Q: What is the target?

A: It is a Helicobacter RusA family crossover junction endodeoxyribonuclease, an enzyme of a kind that cuts four-way DNA junctions. All structures and binding changes here come from computational prediction, not observation.

Q: Here is the target sequence: MHLDIEFKTEKIPSVNHTYSMGKNGVFKEKEVSCFQRELSVFANIQAQKQKARFFKGEQLEVALTFSVKNMRRDLDNMLKPVLDALQGIVFKNDCQIMRLTCIKKESKKAYELVYISVSEWNP
And here is the starting minibinder: MLLSAADGGRYRYDPRHPPDALVSLHARYVRIAAELEPEERREMLAEAAELARGIVALAAQGGLDAAEIERRMREVYDELIREYERRQ

Predicted structure:
């Protein structure tokens, strides 16, 4: 059993040390929490539509593809906002993730996109 | 809490996700659609409509007033359509 999510957004947020400072950092923190709440709701709806059970204890394989407008953005800084939004919605805890594959590519659309695949990990 | 309790708690009312978060998700899709070319916009709006039905169902499961959520989403949709028409 697995869950596939394609979430469209104007901009995927990033979290790093520099975003916690100053006035711009405050705005980015609000944008991050808004993104996370919206993705959590979206993921819940997608899980129901796809009849995906909540992964409460299974070992997981997660694949993330980030389609971004600015390729200079660091891939690893986009992980936490997404994984945090899925925790409690798709799986209990990200410690369940045994294999994480992450890809960054350029968006050819007017929007950015996060493709998320979650499945049981069968080594 | 979403109360992702064993097996039965996929979504319930979650005080961390107030009703505005549900409308905000729909508004995000409609806003993106407003910036697209006509054919792609039509496809995105169809996705937004399907998403809207899911949001209403989820709100009802959580004990929220689904009719009020639906009304607010329609207001957002109508506003963006009027803005789009002014650009034509």
């Amino acid at each position: 059993m697995h869950l596939d999510i394609e979430f469209k957004t104007e901009k995927i947020p990033s979290v790093n040390h520099t975003y916690s400072m100053g006035k711009n950092g405050v705005f980015k923190e609000k944008e991050v929490s808004c993104f996370q709440r919206e993705l959590s709701v979206f993921a819940n709806i997608q899980a129901q539509k796809q009849k995906a059970r909540f992964f409460k204890g299974e070992q997981l394989e997660v694949a993330l593809t980030f389609s971004v407008k600015n390729m200079r953005r660091d891939l690893d800084n986009m992980l936490k906002p997404v994984l945090d939004a899925l925790q409690g919605i798709v799986f209990k805890n990200d410690c369940q993730i045994m294999r994480l594959t992450c890809i960054k590519k350029e968006s050819k659309k007017a929007y950015e996109l996060v493709y998320i695949s979650v499945s049981e990990w069968n080594p | 809490m979403l109360l992702s309790a064993a097996d039965g708690g996929r979504y319930r009312y979650d005080p961390r996700h107030p009703p505005d978060a549900l409308v905000s998700l729909h508004a995000r899709y409609v806003r993106i659609a407003a910036e697209l070319e006509p054919e792609e916009r039509r496809e995105m709006l169809a996705e937004a409509a399907e998403l809207a039905r899911g949001i209403v169902a989820l709100a009802a499961q959580g004990g929220l007033d689904a009719a009020e959520i639906e009304r607010r989403m329609r207001e957002v949709y109508d506003e963006l359509i009027r803005e789009y028409e002014r650009r034509q």
Where do they meet?

A: The site centres on a target strand, E6 to T9, and a helix spanning F35 to K49, with nearby loops contributing I89, K109 and Y111. The binder faces it mainly with its first two helices.

Q: The first round pairs L36Y, in the loop after helix 1, with L58S in helix 2. What happens?

A: The pair is predicted to impair binding severely, leaving no reliable pose. Binder L36 rests against target Y111, while L58 grazes the target helix. Tyrosine adds bulk and serine removes hydrophobic surface, so either could be responsible.

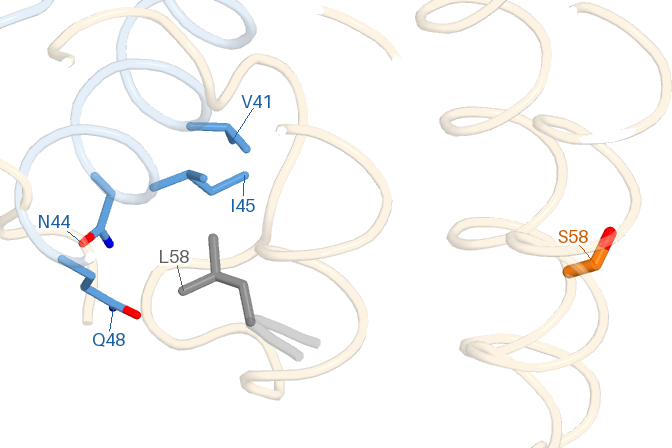
L58S overlaid on the parent pose near target V41, N44, I45 and Q48, with the old side chain gray, the new one orange and target residues blue. Only one of the repeated predictions is pictured each time, with dashes for its possible hydrogen bonds; some don't hold up in repeat predictions, and the text doesn't count them.

Q: What about Y29F, in helix 1?

A: It is expected to reduce affinity sharply. Binder Y29 lies against target F42 and hydrogen-bonds to the backbone of target K8. Phenylalanine keeps the ring, yet no dependable pose emerges, suggesting that the missing hydroxyl anchors the helix to the strand.

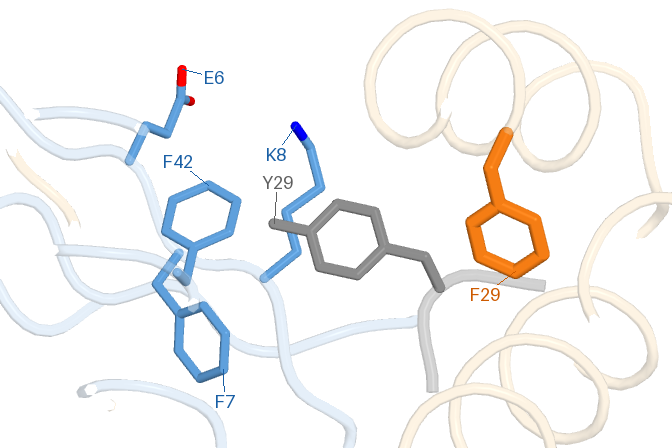
Y29F overlaid on the parent pose beside target E6, F7, K8 and F42.

Q: And S4R, near the N-terminus?

A: This mutation is predicted to improve binding, and it enters the parent sequence. Serine and arginine both merely brush target G88. However, the pose shifts, and target E10 gains a salt bridge with binder R28 and packing with binder I32, so the benefit seems indirect.

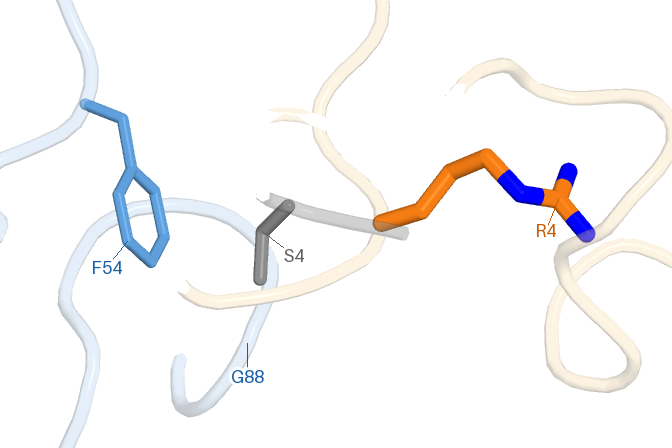
S4R with target F54 and G88.

Q: How do A6I and H17T, both in the opening loop, fare?

A: Affinity is expected to stay about level, so the parent sequence stands. Binder position 6 loses its faint contact with target K56 and K92. Binder H17 packs against target S40 and V41, whereas the smaller threonine only skims V41. Binder M44 gains contact with target Y111, perhaps compensating.

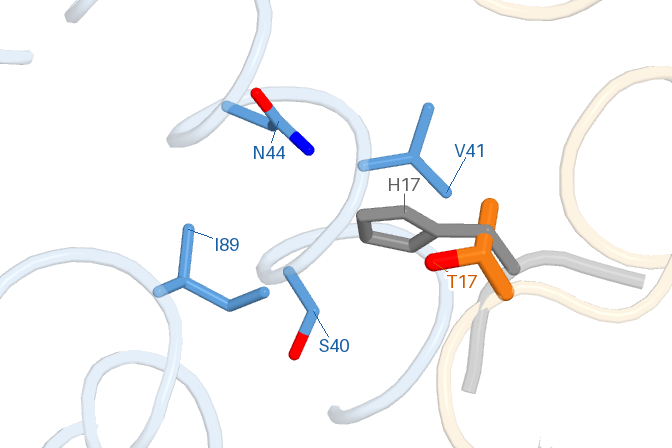
H17T with target S40, V41, N44 and I89.

Q: What does R28P do in helix 1?

A: It is predicted to diminish binding greatly. Binder R28 hydrogen-bonds to target T9 and forms salt bridges with target E10 and E38. Proline can do neither and probably distorts the helix. The pose shifts: although binder M44 reaches target Y111, binder S24 loses its bond to target E38, and binder L25 leaves target F7 and F42.

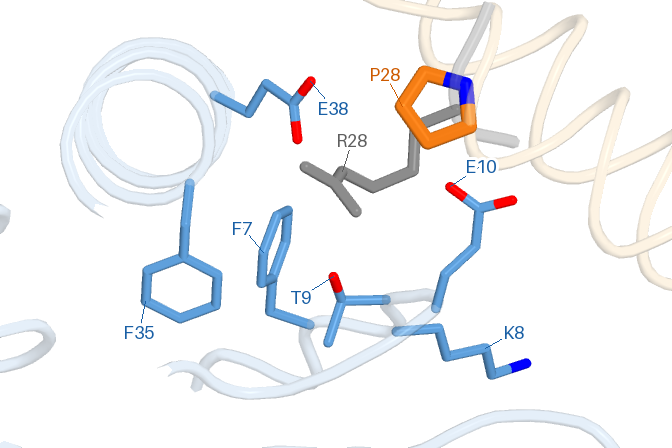
R28P with target F7, T9, E10 and E38 among the surrounding residues.

Q: What about A6P?

A: Proline here is predicted to impair binding badly. Only the alanine's marginal contact with target K56 and K92 disappears, which does not explain the result. Proline may restrict the loop's shape unfavorably.

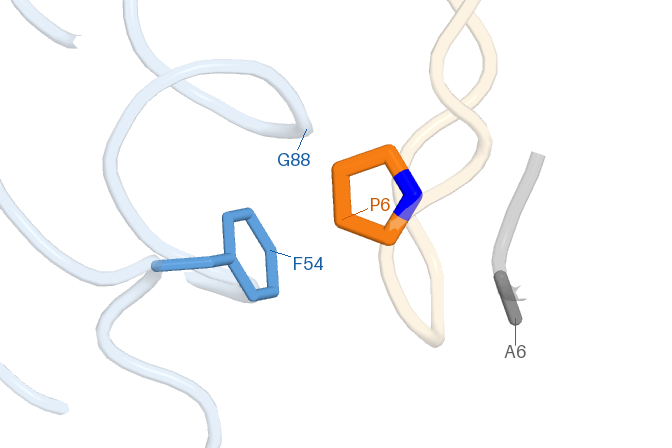
A6P near target F54 and G88, with the old binder overlaid on the new pose.

Q: And A6N with Y11K, in the same loop?

A: Together they are expected to enhance affinity, and both join S4R in the parent sequence. Neither new residue touches the target steadily, and by this stage neither does the outgoing Y11. Instead, binder R16 gains packing against target I89, and binder H17 a hydrogen bond to target N44. The loop may settle better, though neither mutation can be credited alone.

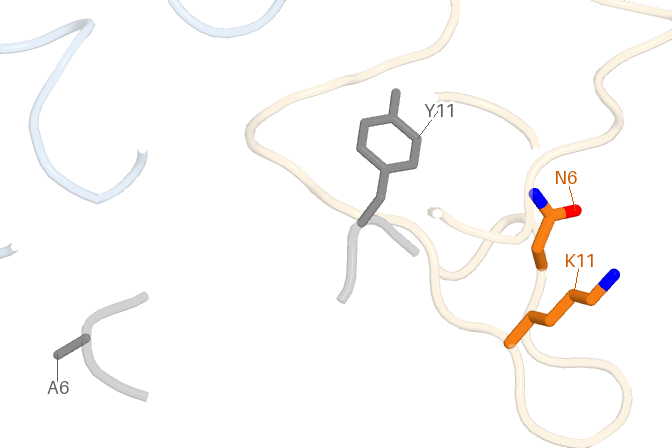
Y11K and A6N, with the old binder overlaid on the new pose and no target residue close enough to draw.

Q: How does L2P compare?

A: Predicted binding is essentially unchanged, and the mutation is not kept. Neither leucine nor proline makes lasting contact with the target, and the chain's tip probably accommodates proline easily.

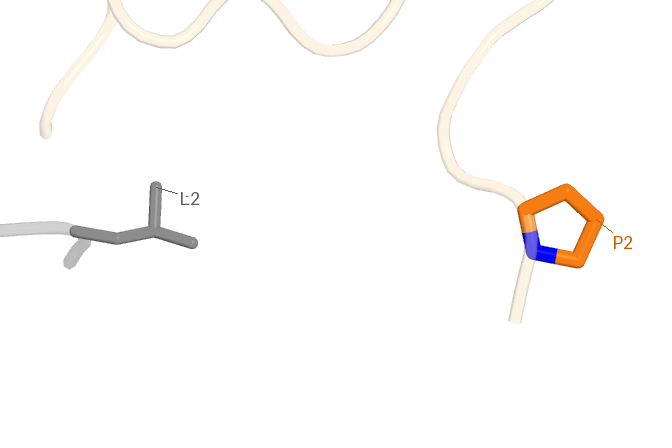
L2P, with the old binder overlaid on the new pose and no target residue within drawing range.

Q: What comes of L25A with I32V, both in helix 1?

A: A steep drop in affinity is expected, with no trustworthy pose. Binder L25 nestles among target F7, E38, V41 and F42, while binder I32 covers target K8, T9, E10 and Y111. Both replacements are smaller and probably leave gaps, but their effects cannot be separated.

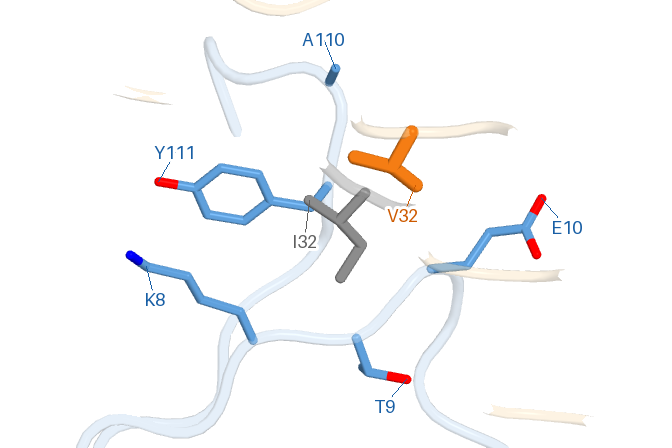
I32V with target K8, T9, E10, A110 and Y111.

Q: And S24T in helix 1 with E50G in helix 2?

A: These are predicted to diminish binding drastically, and the pose becomes uncertain. Binder S24 hydrogen-bonds to target E38, and binder E50 pairs with target K49. Threonine keeps a hydroxyl but adds a branch that might crowd it; glycine removes the charge and tends to loosen helices. Either could matter.

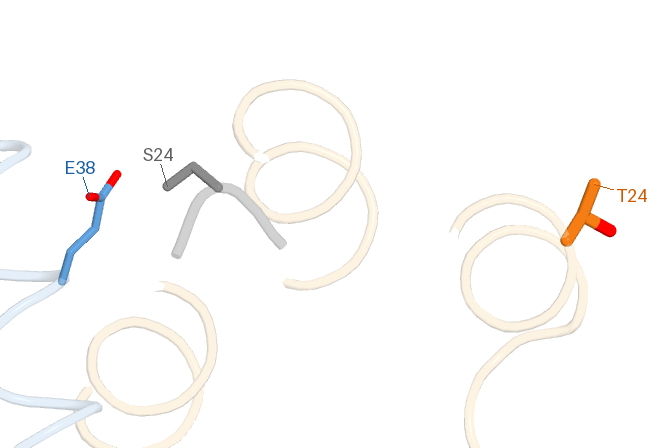
S24T overlaid on the parent pose beside target E38.

Q: What happens with L25R?

A: It is predicted to impair binding heavily. Arginine might seem a partner for target E38, but leucine also contacts the nonpolar target F7, V41 and F42. No convincing pose remains, probably because a long, charged side chain fits that patch poorly.

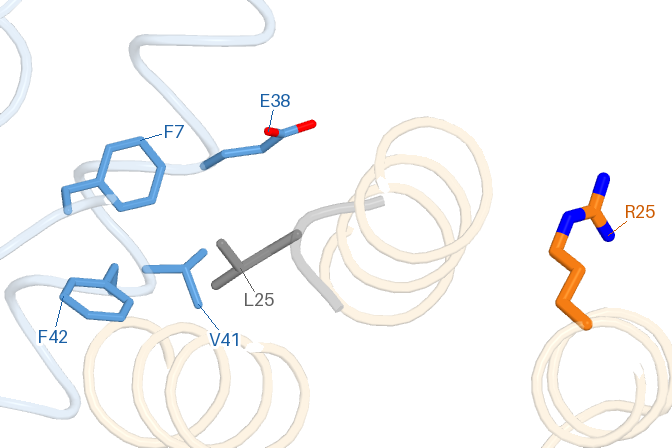
L25R overlaid on the parent pose among target F7, E38, V41 and F42.

Q: What about E47D and E50H, both in helix 2?

A: The combination is expected to reduce affinity substantially. The shorter binder D47 retains the salt bridge to target K8 and packs against it. Binder H50 loses the bridge to target K49 and, in a different pose, sits against target F7, T9 and E38. That lost charge pair may help position the binder, though it is not tested alone.

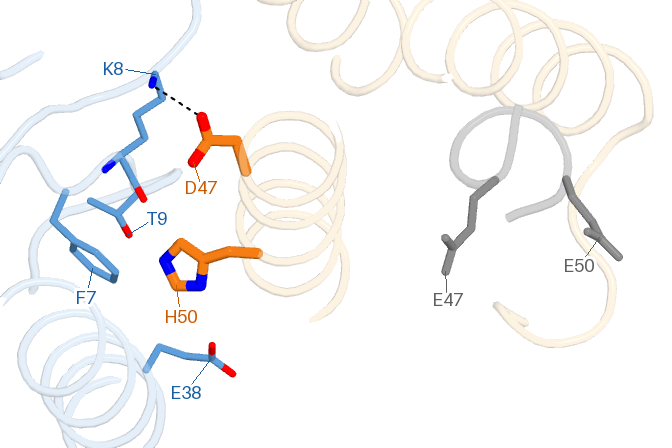
E50H and E47D with target F7, K8, T9 and E38, the old binder overlaid on the new pose.

Q: And M44A in helix 2 with Y84W in helix 3?

A: Little change in binding is predicted, so the parent sequence stays. Binder M44 packs against target K8, which alanine scarcely reaches, and neither ring at binder position 84 contacts the target steadily. The methionine's packing appears dispensable.

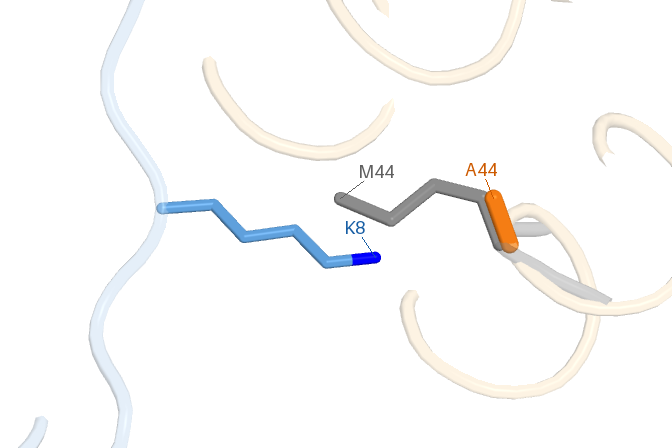
M44A beside target K8.

Q: How does Y29H fare?

A: Histidine is predicted to diminish binding markedly. Tyrosine packs against target F7, K8 and F42 and bonds to the K8 backbone; histidine, likely too short, only grazes K8. The pose shifts, bringing binder R10 and K11 against target F54 and G88, respectively, while binder R16 leaves target I89 and binder H17 leaves target S40 and V41.

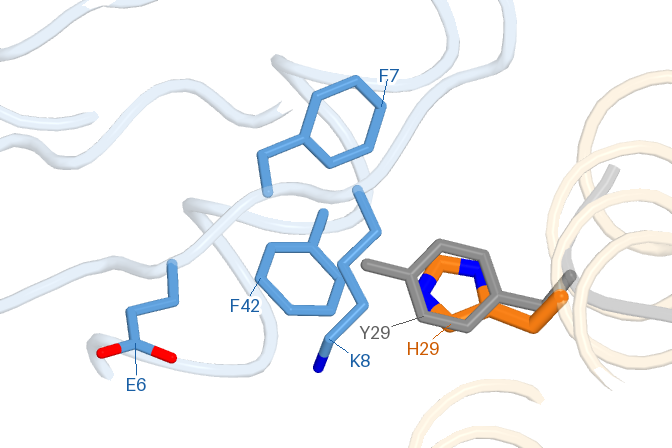
Y29H with target E6, F7, K8 and F42.

Q: What about Y29E with E50P?

A: They are expected to reduce affinity greatly. Neither new residue holds a target contact, so the tyrosine's packing and hydrogen bond vanish along with the bridge to target K49. Binder S24 gains only some packing against target E38. Glutamate probably suits the aromatic patch poorly, and proline may also disrupt helix 2.

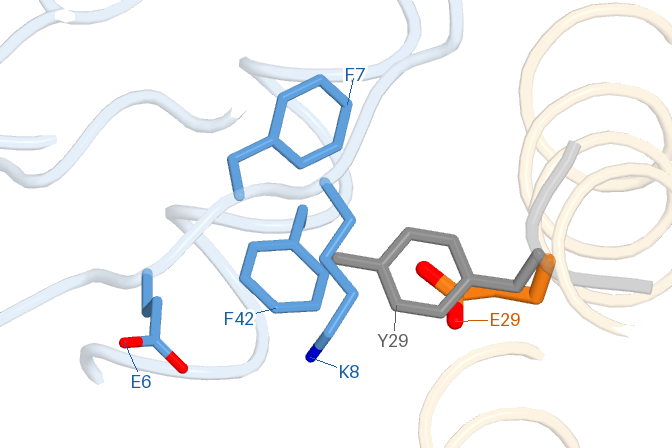
Y29E with target E6, F7, K8 and F42.

Q: And H17Q with E47Q?

A: This pair is predicted to impair binding strongly. Binder H17 packs against target S40, V41 and I89 and bonds to target N44; glutamine bonds to target R37 instead. Uncharged binder Q47 trades its salt bridge with target K8 for a bond to that residue's backbone and packing on target F7, K8 and F42. In the shifted pose, binder R10 and K11 gain contacts while R16, P18 and L22 lose theirs. Either mutation could drive the rearrangement.

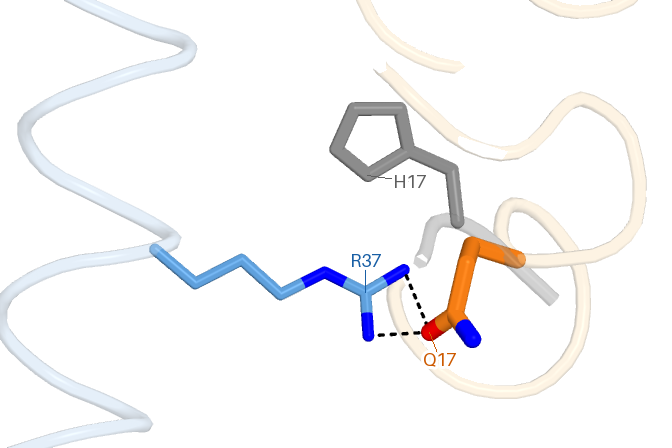
H17Q beside target R37, with the old binder overlaid on the new pose.

Q: Which design comes out best?

A: The one carrying S4R, A6N and Y11K, which is predicted to boost binding greatly over the start, with a confidently modelled interface. Its sequence is: MLLRANDGGRKRYDPRHPPDALVSLHARYVRIAAELEPEERREMLAEAAELARGIVALAAQGGLDAAEIERRMREVYDELIREYERRQ

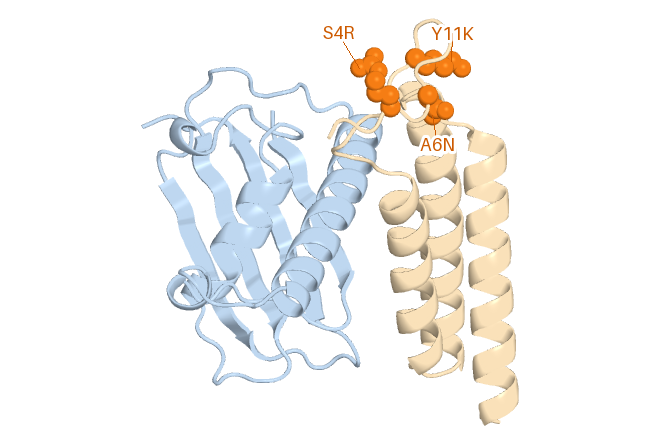
The final complex, target pale blue and binder pale orange, with side chains that differ from the start as orange spheres.

Q: So what does this target want from a binder?

A: The predictions favor a helix with leucine at binder position 25 against target F7, V41 and F42, arginine at 28 between target E10 and E38, and tyrosine at 29, supplying both a ring and a hydroxyl that reaches the target K8 backbone. Single mutations support each of these.

Evidence from paired mutations is weaker, but favors keeping binder S24 for target E38, hydrophobic I32, L36 and L58, and glutamates at 47 and 50 opposite target K8 and K49. The predicted gains arise indirectly from the opening loop, where arginine at 4, asparagine at 6 and lysine at 11 accompany new contacts by other residues, including binder R16 and H17.

Binder positions 2, 44 and 84 appear tolerant. The predictions argue against proline at 6 or 28, a positive charge at 25, and replacing the tyrosine at 29, even with phenylalanine.